# Design review: a nanobody against Thiaminase-2

The target is Thiaminase-2 from Actinomycetes, an enzyme of thiamine metabolism.

Target sequence: MSLSERLHTVGRPLVDEQLAHPTVAGIAGGDLDERTFASWLEQDYLYLLDYVRVFARLAWQAPPAHLESLIDLAHSTLHEELELHRSLSAEFGADLDGASKGPVCRAYTSWLIAAAADYGEGLAAVYPCMWGYSTLGAELAERAAAAGPRYRRWIETYSDPGFAELTRHVAGMLEESGVDPERAEELFLQGMRFEVDFWTVPE

Starting nanobody: QVQLVESGGGLVQPGGRLRLSCAASGFTSDNVIMQWYRQSPGTERELVAAIIVNTDFTDYGDSVKGRFTISRDNAKTTVYLEMNSLKPEDTATYYCSALYNSKYYWGRGTQVTVSS

The target site is mostly helical, comprising P22, P103, V104, R106, A107, W111, Q190, F194, V196 and D197, with H21 and T200 to E203 in loops. Numbering is sequential along each chain and follows no antibody scheme. All structures and binding effects here are computed, and experiments could show otherwise.

## Round 1: Positions 33, 59 and 104

Combining I to V at position 33, D to P at position 59 and Y to L at position 104 is predicted to be severely damaging. Originally, binder I33 rests on target F194, binder D59 engages target R106 and S110, and binder Y104 covers target P103, T200, P202 and E203. The variant cannot be placed reliably, and no substitution can be singled out. The starting design remains the current lead.

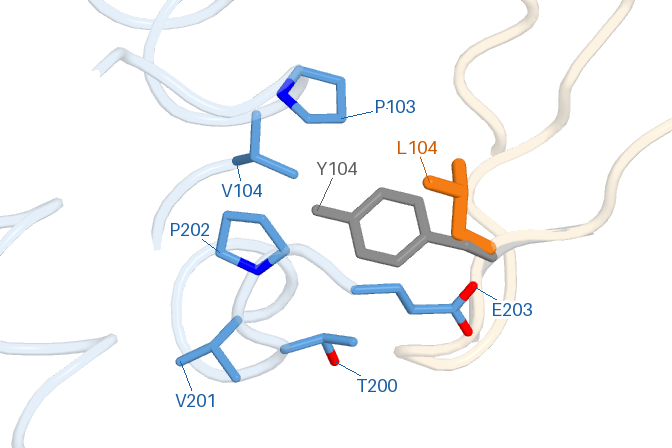
Y to L at position 104, overlaid on the earlier pose, with the old side chain gray, the new one orange and target P103, V104 and T200 to E203 blue. Each close-up shows one of several predicted models, with close polar atoms joined by dashes; the text goes by what most predictions agree on, which may be fewer bonds.

## Round 2: Position 59

On its own, D to I at position 59 is predicted to be damaging. The CDR2 aspartate forms a salt bridge with target R106 and a hydrogen bond to S110. Isoleucine's side chain can make neither, which probably explains why no dependable binding mode emerges. D59 stays.

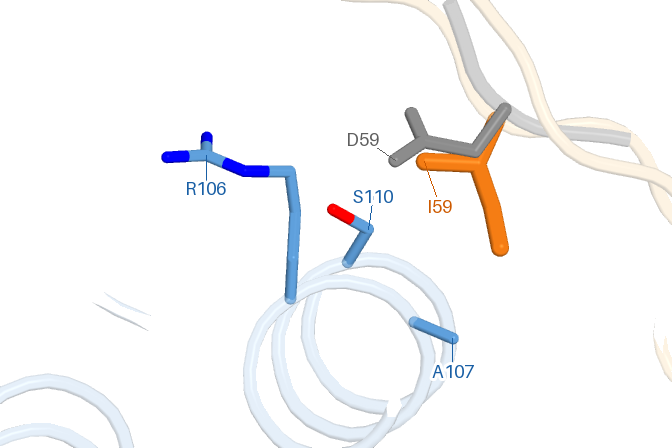
D to I at position 59, beside target R106, A107 and S110.

## Round 3: Position 102

S to T at position 102 is predicted to be tolerated. Threonine keeps this CDR3 residue's backbone hydrogen bond to target T200 and adds contact with target H21, while binder L99 reaches T200. The added contacts bring no clear benefit, so the current lead keeps serine.

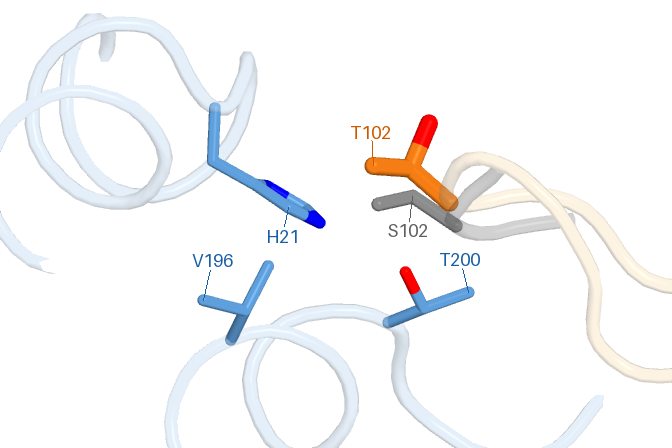
S to T at position 102, with target H21, V196 and T200.

## Round 4: Positions 35, 52 and 99

Together, Q to Y at position 35, I to F at position 52 and L to K at position 99 are predicted to be highly damaging. In the current lead these positions meet target P103, Q190 with F194, and V104 with D197, respectively. Added bulk or a partly buried lysine could disrupt that packing, but the variant's placement is too uncertain to tell. None is kept.

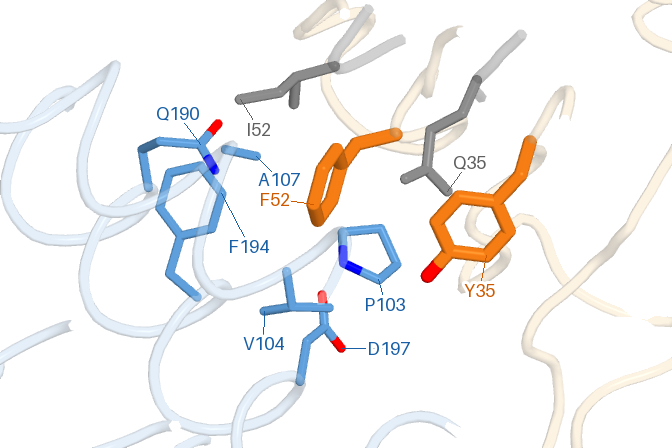
I to F at position 52 and Q to Y at position 35, near target P103, V104, Q190 and F194.

## Round 5: Position 31

The predicted effect of N to Y at position 31 is neutral. The CDR1 asparagine only grazes target R193, whereas tyrosine lies against it and hydrogen-bonds to target Q190 and D197. Meanwhile, binder I33, I52 and F57 lose contact with target F194, Q190 and A114, respectively, which may cancel the gain. The current lead is unchanged.

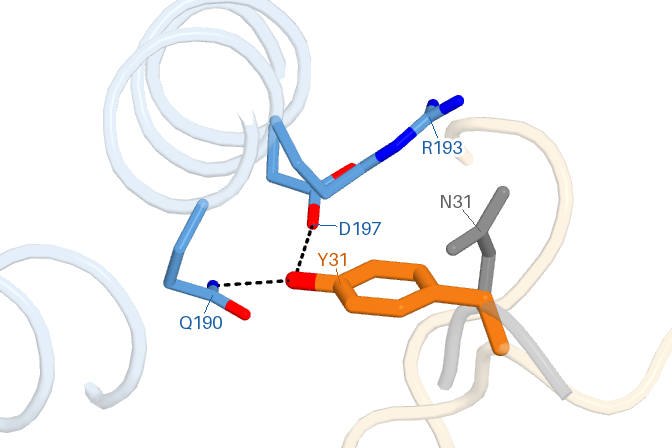
N to Y at position 31, with target Q190, R193 and D197.

## Round 6: Position 55

T to S at position 55 is predicted to be tolerated. Both residues merely brush target Q190, so threonine's methyl group seems to contribute little. The substitution is not carried forward.

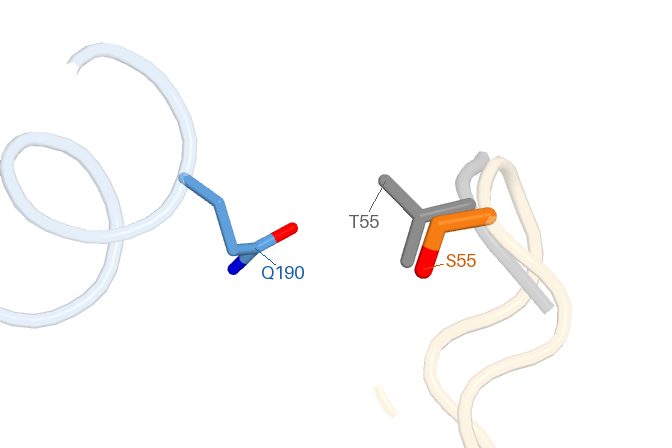
T to S at position 55, near target Q190.

## Round 7: Position 103

With K to V at position 103, predicted binding is essentially unchanged. Neither residue makes lasting contact with the target, which plausibly makes the charge dispensable. The current lead retains lysine.

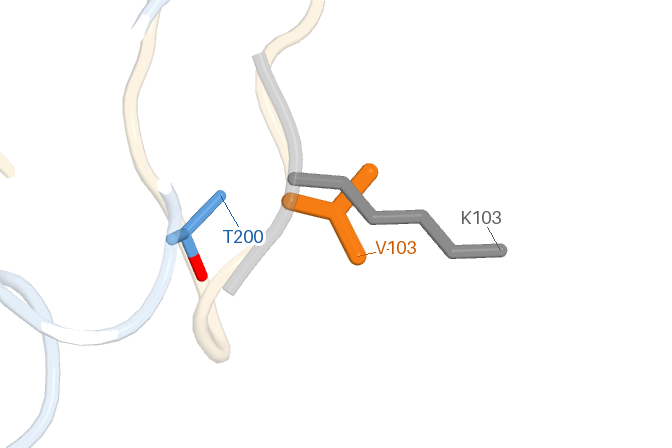
K to V at position 103, shown with target T200.

## Round 8: Positions 33, 52 and 104

The set of I to L at position 33, I to V at position 52 and Y to K at position 104 is predicted to be very damaging. Both isoleucines sit on target F194, and the tyrosine offers target P103 and P202 a broad ring that lysine lacks. Disturbing both patches may be why the variant finds no reliable orientation. It is dropped.

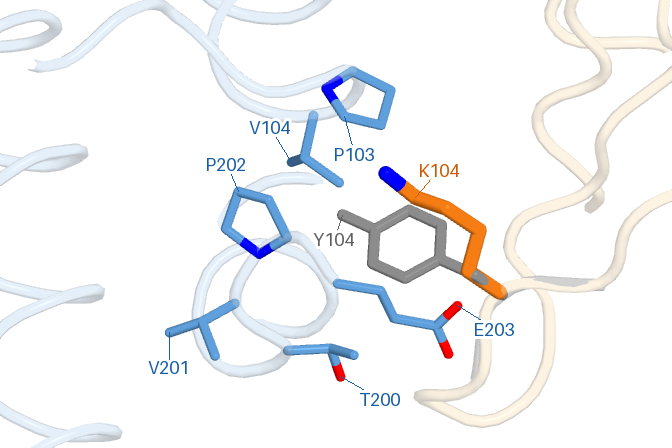
Y to K at position 104, overlaid on the earlier pose, with target P103 and T200 to E203.

## Round 9: Position 57

F to V at position 57 is predicted to be damaging. The CDR2 phenylalanine lies across target S110, W111 and A114. Valine is probably too short to fill that space and has no polar side-chain group to compensate, although its contacts cannot be assigned with confidence. F57 stays.

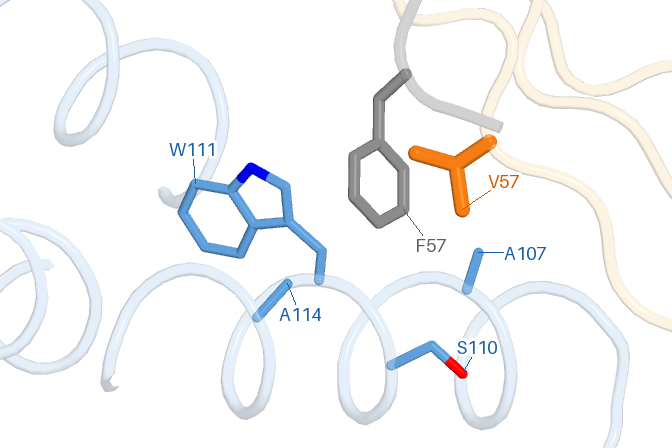
F to V at position 57, facing target A107, S110, W111 and A114.

## Round 10: Position 101

For N to K at position 101, the prediction is a damaging effect. Neither residue touches the target consistently, so the contacts do not explain the result. Asparagine is retained.

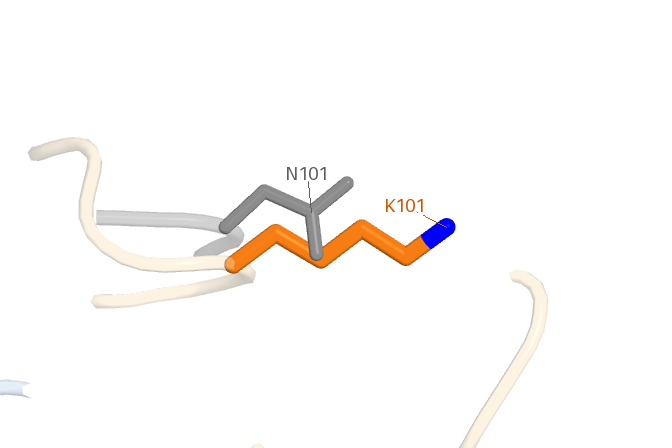
N to K at position 101, with no target residue close enough to draw.

## Round 11: Position 102

S to N at position 102 is predicted to be advantageous, and the variant becomes the current lead. Asparagine preserves the backbone hydrogen bond to target T200 and leans on target H21. Binder L47 and L99 gain contact with target P103 and T200, while binder I33, F57 and L99 loosen from target F194, A114 and V104. Threonine also reaches H21, so that contact alone cannot explain the gain; the amide may simply fit this polar edge better.

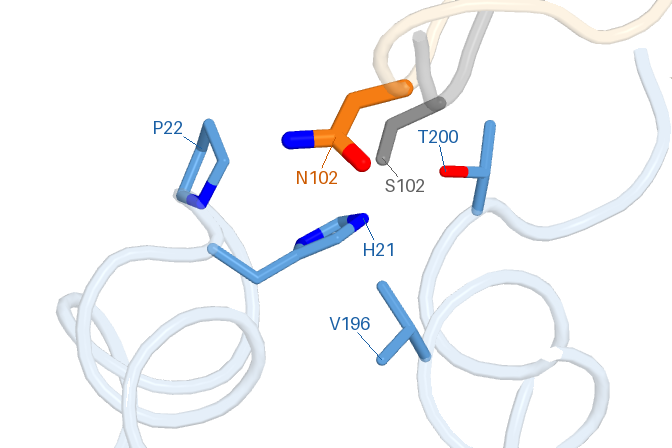
S to N at position 102, with target H21, P22, V196 and T200.

## Round 12: Positions 55, 57 and 104

Applied jointly, T to Y at position 55, F to Q at position 57 and Y to T at position 104 are predicted to be strongly damaging. They add a ring near target Q190 and remove those lying on target W111 and P103. No trustworthy arrangement results, and the individual effects cannot be separated. The current lead stands.

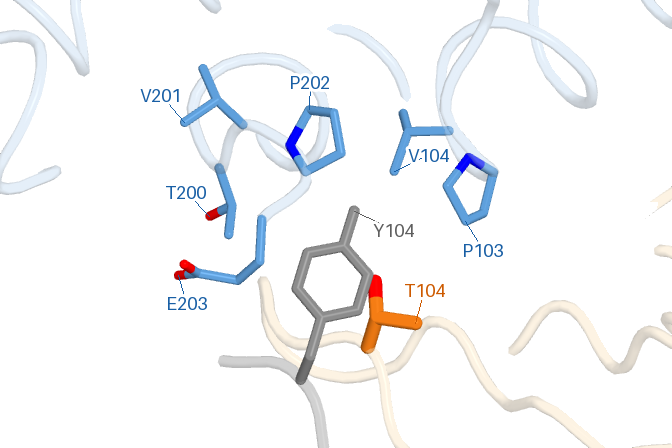
Y to T at position 104, beside target P103 and T200 to E203.

## Round 13: Positions 31, 33 and 104

N to Q at position 31, I to Y at position 33 and Y to R at position 104 are together predicted to be severely damaging. In the current lead, binder N31 touches target R193, and binder I33 skims target V104, F194 and D197. Crowding there, or losing the ring against target P103, could be responsible, but the variant's geometry is unresolved. All are discarded.

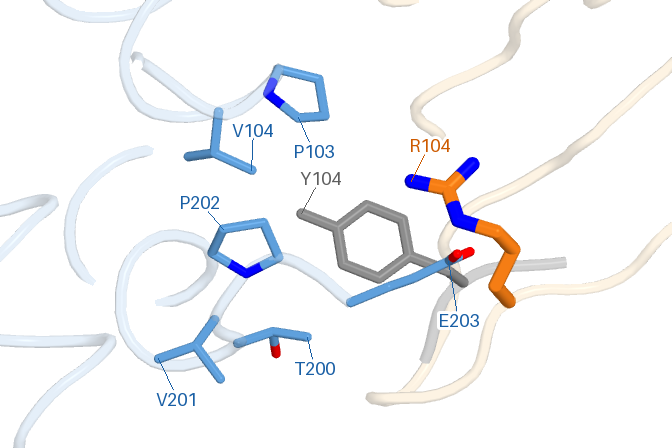
Y to R at position 104, near target P103 and T200 to E203.

## Round 14: Position 33

I to N at position 33 is predicted to be advantageous and enters the current lead. Where isoleucine makes only glancing contact, asparagine hydrogen-bonds to target D197, suggesting that a small polar group better suits the neighbouring carboxylate. The surroundings also shift: binder L47 gains a backbone hydrogen bond to target R106, binder I52 trades target Q190 for A107, and binder Y104 loses its hydrogen bond to the target T200 backbone.

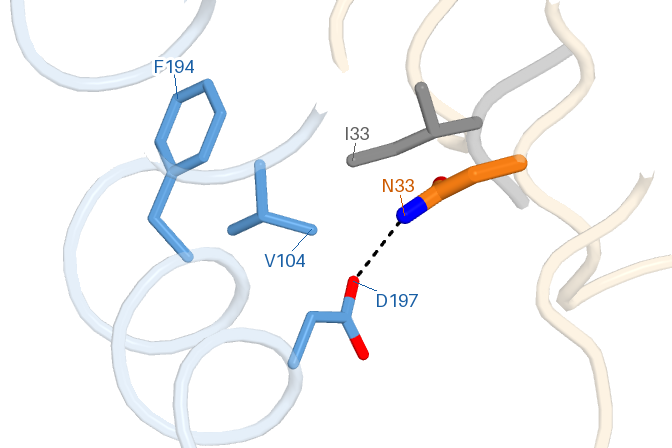
I to N at position 33, with target V104, F194 and D197.

## Round 15: Positions 59, 99 and 104

Introducing D to E at position 59, L to S at position 99 and Y to E at position 104 is predicted to be highly damaging. The nanobody adopts a different pose. Binder E59 hydrogen-bonds to target S110 but lacks the salt bridge to R106, despite keeping the charge. Binder S99 and E104 touch only target P103, giving up D197, T200, P202 and E203. Losing the leucine and tyrosine surfaces may release this acidic part of the site. None is adopted.

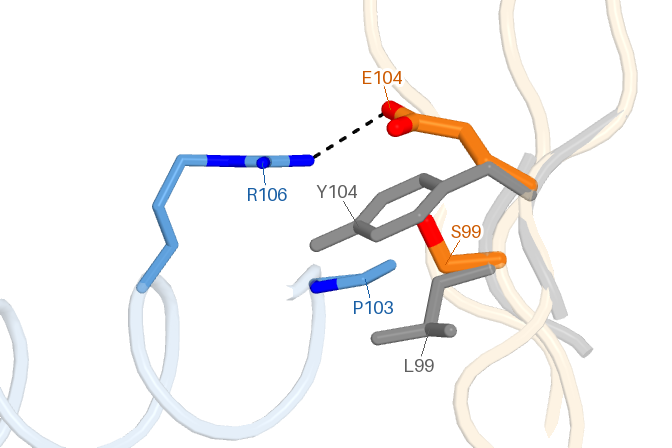
Y to E at position 104 and L to S at position 99, with the old binder overlaid on the new pose beside target P103 and R106.

## Round 16: Position 52

I to R at position 52 is predicted to be damaging. Isoleucine nestles against target A107 and F194. Arginine leaves them and forms a salt bridge with target D197, but also lies close to the positive target R193. Repulsion and lost nonpolar packing probably outweigh the new ion pair, and I52 stays.

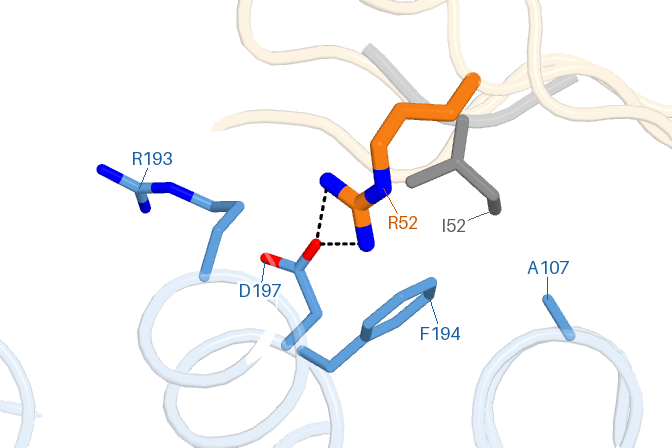
I to R at position 52, among target A107, R193, F194 and D197.

## Round 17: Positions 35, 55 and 57

Together, Q to W at position 35, T to I at position 55 and F to Q at position 57 are predicted to be advantageous, and all are kept. Binder W35 maintains contact with target P103. Binder I55 extends beyond target Q190 to W111 and F194, and binder Q57 stays on W111 while hydrogen-bonding to the target A107 backbone. Binder Y60 takes over from L47 in making a backbone hydrogen bond to target R106, and binder N33 loses its bond to target D197. Better coverage of the aromatic patch is a plausible cause, but no substitution is isolated.

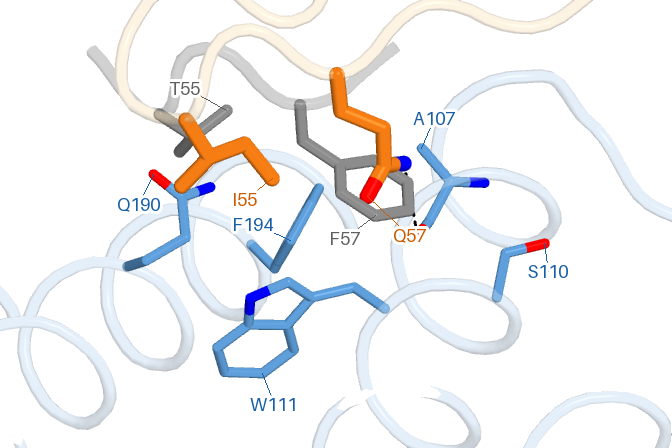
F to Q at position 57 and T to I at position 55, with target A107, W111, Q190 and F194.

## What the target wants

The best design comes from round 17. It carries N33, W35, I55, Q57 and N102, has a confidently modelled interface, and is predicted to be far better than the start.

Final sequence: QVQLVESGGGLVQPGGRLRLSCAASGFTSDNVNMWWYRQSPGTERELVAAIIVNIDQTDYGDSVKGRFTISRDNAKTTVYLEMNSLKPEDTATYYCSALYNNKYYWGRGTQVTVSS

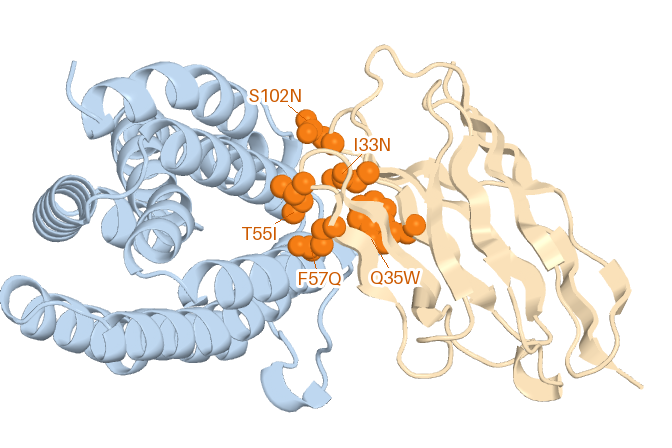
The final complex, with the target pale blue, the nanobody pale orange and side chains that differ from the start as orange spheres.

The predictions favor nonpolar packing bordered by well-placed polar groups. In CDR2, isoleucines at positions 52 and 55 cover target A107, W111 and F194, and aspartate at 59 pairs with target R106. Binder position 57 appears to need enough length to reach target W111, as phenylalanine and glutamine do.

In CDR3, the favored arrangement has leucine at 99 against target D197 and T200, asparagine at 102 beside target H21 and P22, and tyrosine at 104 across target P103, T200 and E203. Every variant lacking that tyrosine fares far worse, though each also carries other substitutions. In CDR1, asparagine is favored at 33, although its hydrogen bond does not persist, and tryptophan fits at 35. The nanobody framework contributes too, with L47 and Y60 at target R106 and binder W106 hydrogen-bonding to target E203.

The predictions argue against isoleucine at binder position 59, valine at 57, arginine at 52 and lysine at 101. They also suggest judging any new hydrogen bond or salt bridge against the packing it displaces.